Changing a nanobody against a DUF2911 protein, round by round

The target is a DUF2911 domain-containing protein from Cytophagales, possibly just one domain of it: MKYFILLIFLASFTQIEAQTNGASYKMSSNTVDEMDIVIKYERLKLNGRDVWGTEIPYNMVWKPGITKPPVLTIDRAAEIGQTKLTAGSYSIFTIPGNRYWTVMITPESEVYDQEKVLTTLQVPVKSTPGKVEQMQFSINNYGYVIFAWDNIHWSFEIDPL

The starting nanobody, numbered sequentially along the chain rather than by an antibody scheme: QVQLAESGGGLVQAGGSLRLSCAASGRFSDDDSFGWFRQAPGKERDFVAGILLIEDFTYYADSVKGRFTITRDNYKNTLYLQMDSLKPEDTAVYYCKGYMLSNTNEEGFSVWGQGTLVTVSS

A model of the two together, with the target as the first chain:
């Protein structure tokens, strides 16, 4: 029975879907204490728009992107917030605020479900000099996931176990 | 309070290069971010390039992307703007701006340098 090989090809399927859907994706990765961290997210530009408090309302759930939230993948157990997470893929949802954002980590899903939230973080909002035109997620060498778009940035830590 | 001082401006022919410096009087923190801005005669001050120190994430205005590079030197507490393939449209006073967080309070603050003139002749 050779059908398990076809499942490996289905993992590659996600790239093909992103390309054919007209959506453009970015991928950021890093290795921190031998843990591989990958974040895949949709490419999103300002294009002259004002986004915070208008197109993206404050105090409402927003998935960073157009159609799908960012997907965070870790290959080892880690602590995020005060919650221990196993190796796997997780979705990032947010609630934008003026001084703080709420960041919610869920099992991988395209749809937010508050009953499935695994951990919640409050992240202080910091200003960028000028605007970051292309929405960016990145991972530094200390295990911080950094979000930057428009005039703000924030971060949260992934602590390997 | 941290002060910023720009230097390295001058006169250069189109196609030439300059490197601007922005020296900070205090030590950089990973929570800090810095940017270069410019103001041409009769125009508003425009963003040129920025850096988030938490991971050295750099970003650029479309008009300078691929020609300008922002970098930093932590030991000298100095930011640089390498400007290559200069055009007459790049003629402006260039300003450094810092966004910094106080160690004892969560409120951030920003500071401008005094500016350095860059003139690009045709």
């Amino acid at each position: 029975m050779k059908y398990f090989i076809l499942l490996i090809f289905l993992a590659s399927f996600t790239q093909i879907e992103a390309q054919t859907n007209g959506a453009s994706y970015k991928m950021s990765s890093n290795t921190v204490d031998e843990m591989d961290i990958v974040i895949k997210y949709e490419r999103l530009k300002l294009n002259g728009r004002d986004v915070w408090g208008t197109e993206i309302p404050y105090n409402m759930v927003w998935k960073p992107g157009i159609t799908k939230p960012p997907v965070l993948t870790i290959d080892r157990a880690a602590e995020i917030g005060q919650t221990k997470l196993t190796a796997g893929s997780y979705s990032i949802f947010t609630i934008p605020g003026n001084r703080y954002w709420t960041v919610m980590i869920t099992p991988e899903s395209e749809v937010y479900d508050q009953e499935k939230v695994l951990t919640t973080l409050q992240v202080p909002v910091k200003s960028t000099p000028g605007k970051v035109e292309q929405m960016q997620f990145s991972i530094n060498n200390y295990g911080y996931v950094i979000f930057a778009w428009d005039n703000i940035h924030w971060s949260f830590e992934i602590d390997p176990l | 309070q941290v002060q910023l001082a720009e230097s390295g401006g001058g006169l250069v022919q189109a196609g030439g290069s300059l490197r601007l410096s922005c020296a900070a009087s205090g030590r950089f923190s990973d929570d800090d971010s810095f940017g270069w801005f410019r103001q041409a005669p009769g125009k508003e001050r425009d963003f040129v390039a920025g850096i988030l120190l938490i991971e050295d994430f750099t970003y650029y205005a479309d008009s300078v992307k691929g020609r300008f590079t922002i970098t930093r030197d932590n030991y000298k507490n100095t930011l640089y703007l390498q400007m290559d393939s200069l055009k007459p449209e790049d003629t402006a006073v260039y300003y450094c701006k810092g966004y910094m967080l106080s160690n004892t309070n969560e409120e951030g603050f920003s500071v401008w340098g005094q500016g350095t003139l860059v003139t690009v002749s045709s």

Every structure and every effect on binding described here comes from computational prediction, not from measurement.

Round 1 changes the binder's Y99, in CDR3, to isoleucine (Y99I), and predicted affinity rises sharply. The tyrosine lies against the target's loop residues S127, T128 and P129, and the isoleucine touches the same three, while the binder's L101 picks up a contact with target K126. A smaller aliphatic side chain may let CDR3 settle more comfortably against this loop, though such similar contacts say little about the size of the gain. Y99I is carried forward, and this design becomes the incumbent, the best so far.

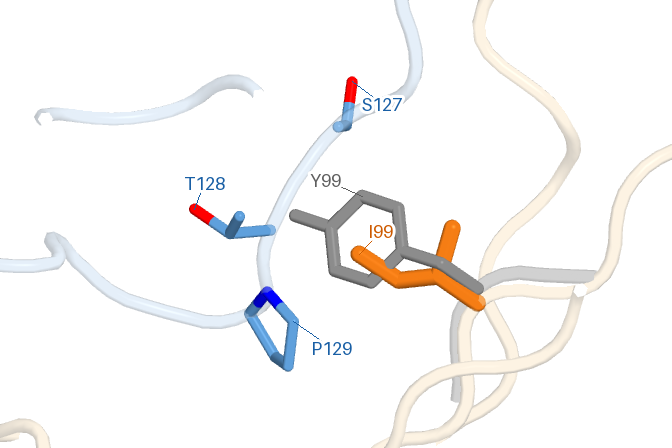
Y99I beside target S127, T128 and P129, with the old side chain in gray, the new one in orange and the target's residues in blue. Throughout, dashed lines are the polar contacts of just the one model drawn; the text counts only contacts that most of the models share.

Round 2 tries Y59Q in CDR2, and the result is expected to be a much weaker binder. The binder's Y59 hydrogen bonds to the backbone of target P129 and rests against P129, K131 and V132. With glutamine, the prediction cannot place the binder reliably, so there are no new contacts to interpret. Glutamine can also hydrogen bond, but it is shorter and more flexible, and it probably cannot replace a ring that covers the loop while holding a hydroxyl in position. Y59 stays.

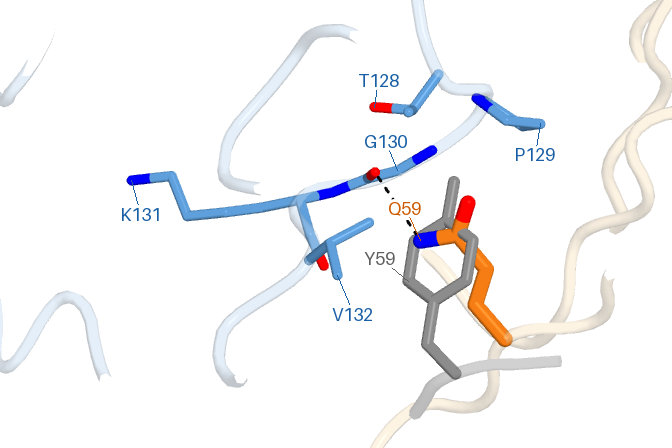
Y59Q with the target loop from T128 to V132.

Round 3 combines F34V and G35W in CDR1, a pair that the calculation strongly disfavors. Both original residues only graze target P129, and the variant has no dependable bound arrangement. Tryptophan may be too large for a space that glycine leaves open, or losing the phenylalanine may disturb the nanobody's own core. The two effects cannot be separated, and neither change is kept.

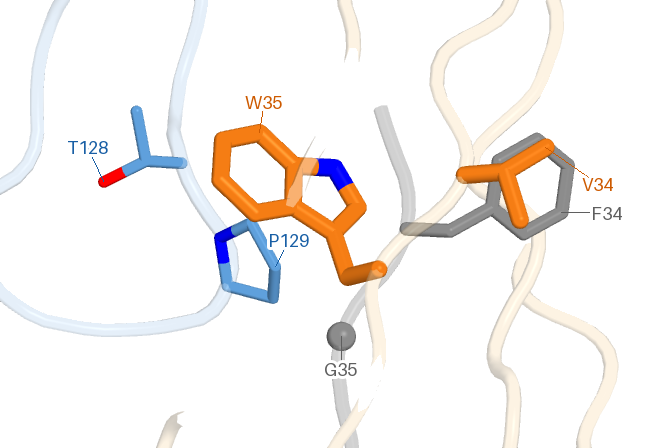
F34V and G35W near target T128 and P129.

Round 4 makes E55N in CDR2 and comes out ahead in the prediction. The glutamate hydrogen bonds to S138 and leans on I146, both in the target's strands, and asparagine does the same. The contacts therefore do not explain the gain. One plausible reading is that a negative charge is unwelcome beside the hydrophobic I146, with no salt bridge to compensate. E55N joins the incumbent.

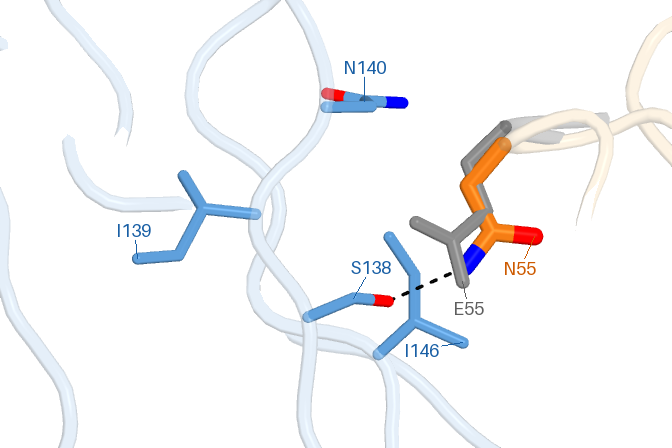
E55N with target S138, I139, N140 and I146.

With T104R in CDR3, round 5 ranks about level with the incumbent. The threonine has no consistent contact with the target, and the longer arginine just brushes the target's R99. A glancing encounter between two positive side chains offers no obvious benefit, and T104 is retained.

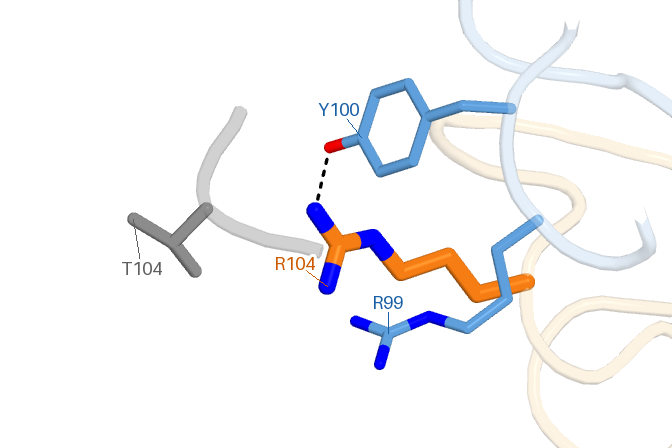
T104R near target R99 and Y100, with the old binder superimposed on the new pose.

Round 6, F28I in CDR1, leaves predicted affinity essentially unchanged. Neither side chain makes lasting contact with the target, so this swap of one hydrophobic residue for another happens away from the interface. The incumbent stands.

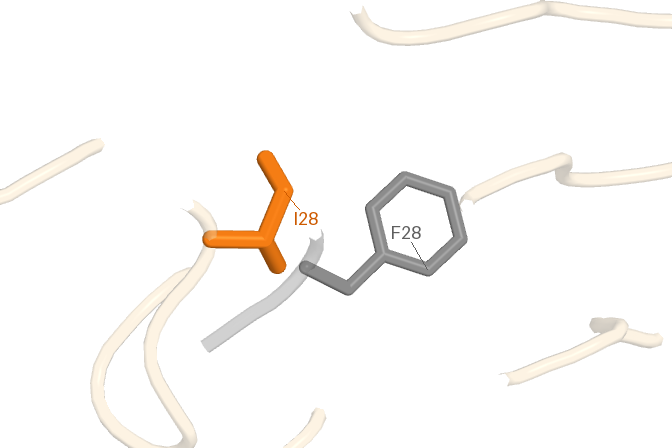
F28I, with no target residue near enough to be drawn.

In round 7 the change is I54Y in CDR2, and predicted affinity falls steeply. The binder's I54 sits against target I146 while its backbone hydrogen bonds to N140. Tyrosine still touches I146, reaches H153 and S155, and hydrogen bonds to K126. However, the backbone bond to N140 disappears, and the binder's neighboring N55 loses its hold on I146. The larger ring seems to pull CDR2 out of its seat on the strands, a reminder that touching more residues need not mean a better fit. I54 stays.

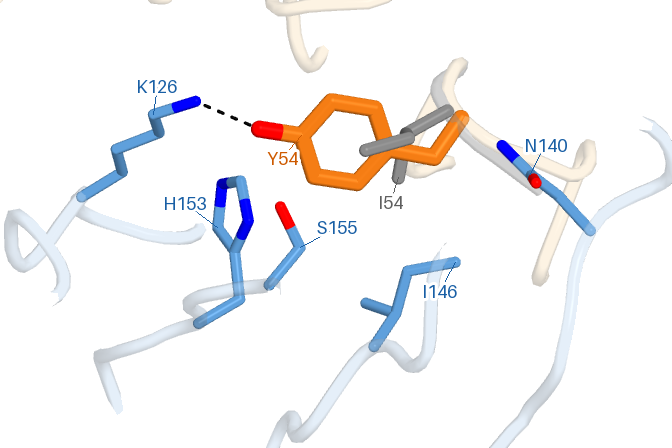
I54Y among target K126, N140, I146, H153 and S155.

Round 8 brings two CDR3 changes, N103K and G108E, and the design is expected to be a stronger binder. Position 103 stays clear of the target as either residue. G108 makes no regular contact either, but E108 lies along target K126 and S127 and hydrogen bonds to both the backbone and the side chain of S127. A carboxylate suits those donors, and the nearby lysine offers a compatible charge. That makes G108E the likelier contributor, although neither change is tested alone. Both enter the incumbent.

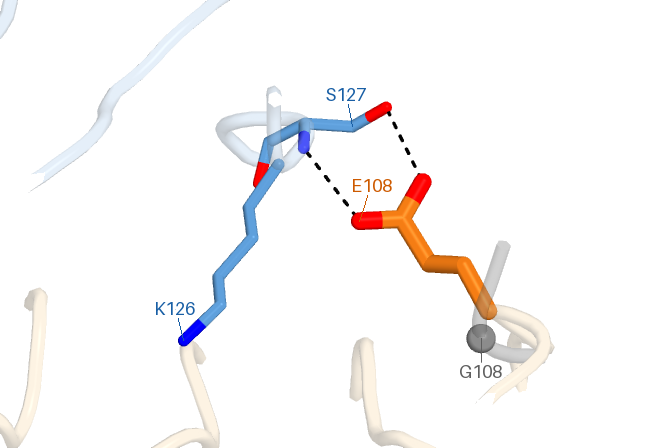
G108E next to target K126 and S127.

Round 9 pairs Y59V with I99V and ranks far worse. V59 loses the tyrosine's hydrogen bond and its contact with target P129, only skimming K131 and V132. V99 just reaches S127, where isoleucine covers S127 through P129. The binder's framework residue F37 also loses P129, although its L52 gains that contact. Shortening both side chains appears to loosen the enclosure around the proline, but the loss cannot be divided between them. Both are dropped.

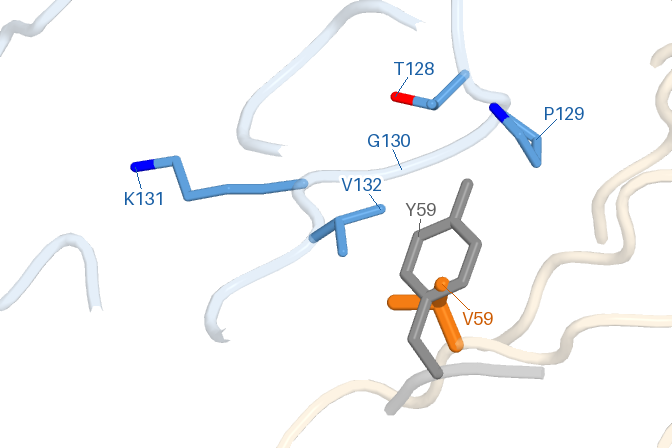
Y59V facing target T128, P129, G130, K131 and V132.

Round 10 tests I54V together with N55Y, and the variant comes out far behind in the prediction. V54 has only a faint contact with target N140, without the backbone hydrogen bond or the contact with I146. Y55 touches I146, but gives up the hydrogen bond to S138 for one to S155. As in round 7, a large drop accompanies loss of the N140 bond, which suggests that the seating of CDR2 matters. Either change could be responsible, and the incumbent is unchanged.

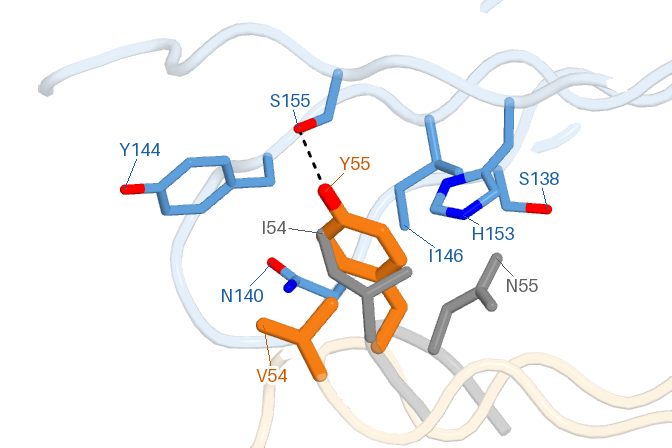
I54V and N55Y with target S138, N140, Y144, I146, H153 and S155.

N55V, in round 11, is neither favored nor disfavored by the calculation. Valine cannot make asparagine's side-chain hydrogen bond to target S138, but it nestles against S138, N140 and I146. That bond is apparently replaceable by close nonpolar contact, which fits the idea that round 4 gains mainly by removing the glutamate. N55 remains.

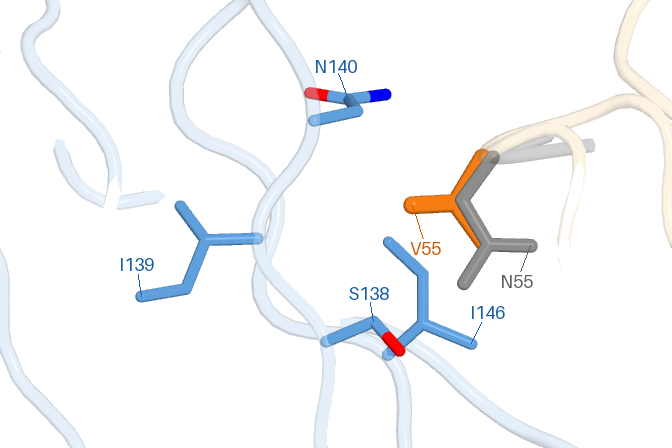
N55V against target S138, I139, N140 and I146.

Round 12 restores the starting tyrosine with I99Y, and predicted affinity holds roughly steady. Both residues contact target S127, T128 and P129, and the binder's L52 gains a contact with T128. This is surprising given the large effect in round 1. The binder has since acquired N55, K103 and E108, so isoleucine's advantage may depend on its surroundings, perhaps mattering less once E108 also holds S127. The contacts do not settle the question. I99 is kept.

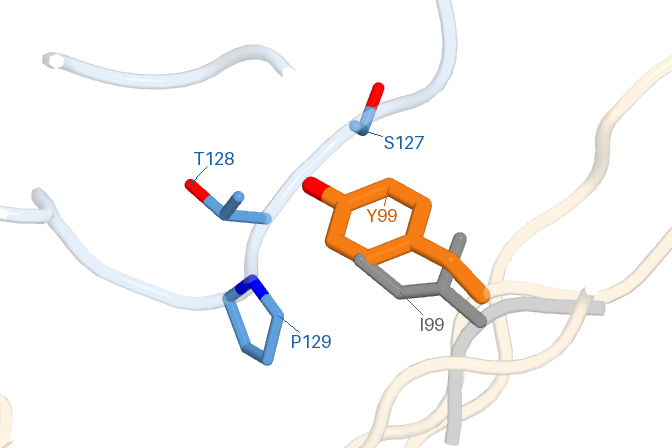
I99Y alongside target S127, T128 and P129.

Round 13 makes L52V and Y59G, both in CDR2, and the calculation disfavors them heavily. V52 keeps leucine's contact with target H153. G59, with no side chain, loses the hydrogen bond and all the contacts with P129, K131 and V132, and the binder's F37 again parts from P129. Together with rounds 2 and 9, this points to the missing tyrosine, though a cost from L52V cannot be excluded. Neither change is adopted.

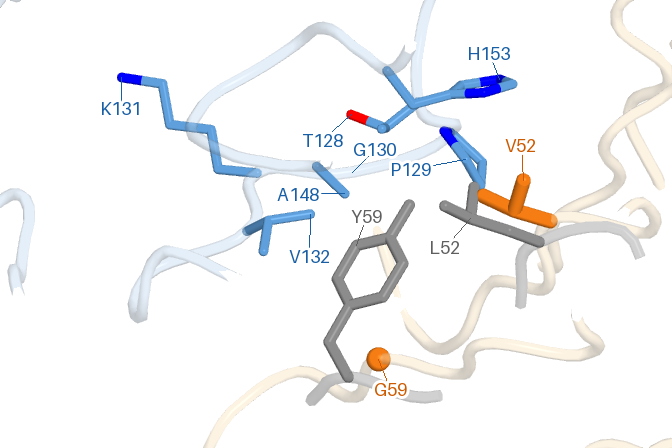
L52V and Y59G with target T128 to V132, A148 and H153.

Round 14 introduces D31F in CDR1 and ranks about the same as the incumbent. The binder's D31 forms a salt bridge with target K126, whereas phenylalanine finds no regular partner. The adjacent binder residue D32 takes over the salt bridge and also hydrogen bonds to target H153. That substitution of one aspartate for another probably masks the loss, so the result does not show that the charge pair is dispensable. D31 stays.

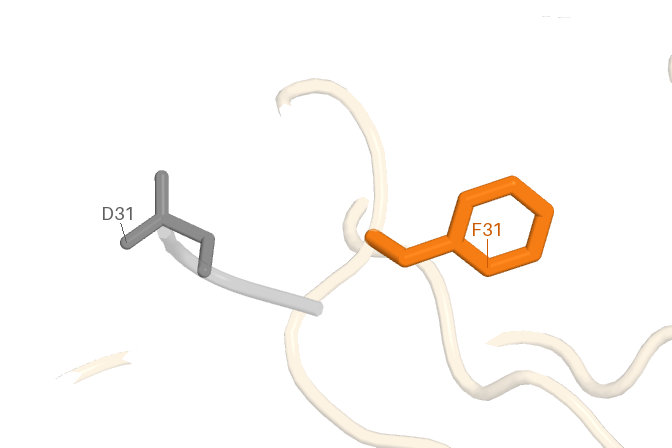
D31F, with the old binder superimposed on the new pose and no target residue close enough to show.

Round 15 combines F34Y in CDR1 with N55K in CDR2, and the prediction is close to a tie. Y34 grazes target P129 just as phenylalanine does. K55 gives up the S138 hydrogen bond and the I146 contact and instead runs along S138, I139 and N140, while the binder's L52 gains a contact with T128. Unless the two changes offset each other, position 55 tolerates a positive charge as well as small neutral residues. The incumbent holds.

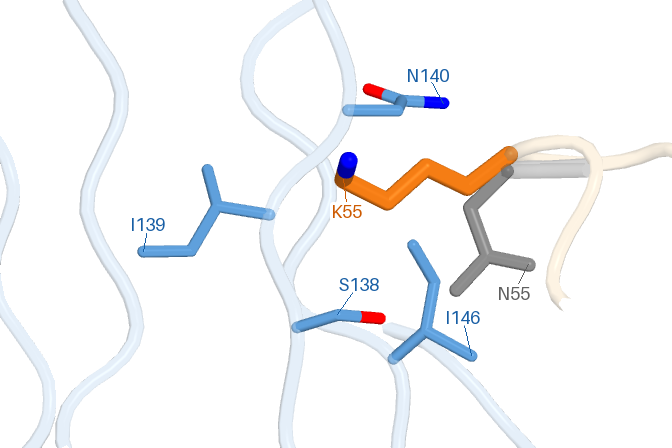
N55K beside target S138, I139, N140 and I146.

Round 16 makes S29T in CDR1 and E106G in CDR3, with no appreciable shift in predicted affinity. Neither position engages the target consistently before or after, which probably explains the indifference. These changes are not carried forward.

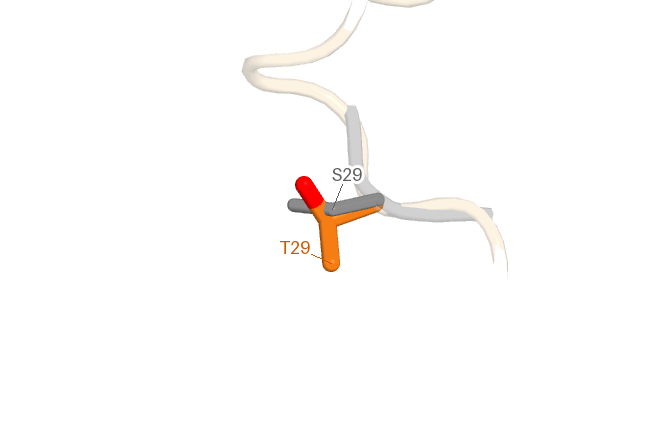
S29T, with no target residue within drawing distance.

The best design overall is the one from round 8, carrying E55N, Y99I, N103K and G108E. It has a confidently modelled interface and is expected to be a much stronger binder than the start: QVQLAESGGGLVQAGGSLRLSCAASGRFSDDDSFGWFRQAPGKERDFVAGILLINDFTYYADSVKGRFTITRDNYKNTLYLQMDSLKPEDTAVYYCKGIMLSKTNEEEFSVWGQGTLVTVSS

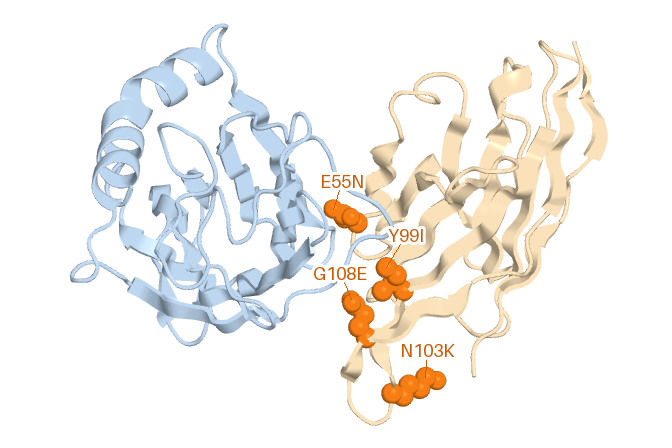
The whole final complex, with the target in pale blue, the binder in pale orange and the side chains that differ from the start as orange spheres.

What the predictions favor against this target is, first, a close enclosure of its loop from K126 to V132, centered on P129. The binder's S33, F37, F47, Y59 and I99 surround that proline, and F57 covers target V132 and Q136. Keep tyrosine at 59 for its ring and hydrogen bond, since every design lacking it ranks far worse. Position 99 suits a sizeable hydrophobic residue: isoleucine leads in the starting context, and tyrosine matches it later. At the loop's polar end, the favored design places acidic side chains, with D31 pairing with target K126 and E108 bonding to S127.

On the target's strands, the predictions favor isoleucine at binder position 54, against I146 and with its backbone bonded to N140, while L52 contacts H153. Position 55 does better with asparagine than glutamate, and appears to accept valine or lysine. Avoid tyrosine at 54, and be wary of the pairs I54V with N55Y and F34V with G35W. The changes tried at binder positions 28, 29, 104 and 106, which lie largely clear of the target, make little predicted difference.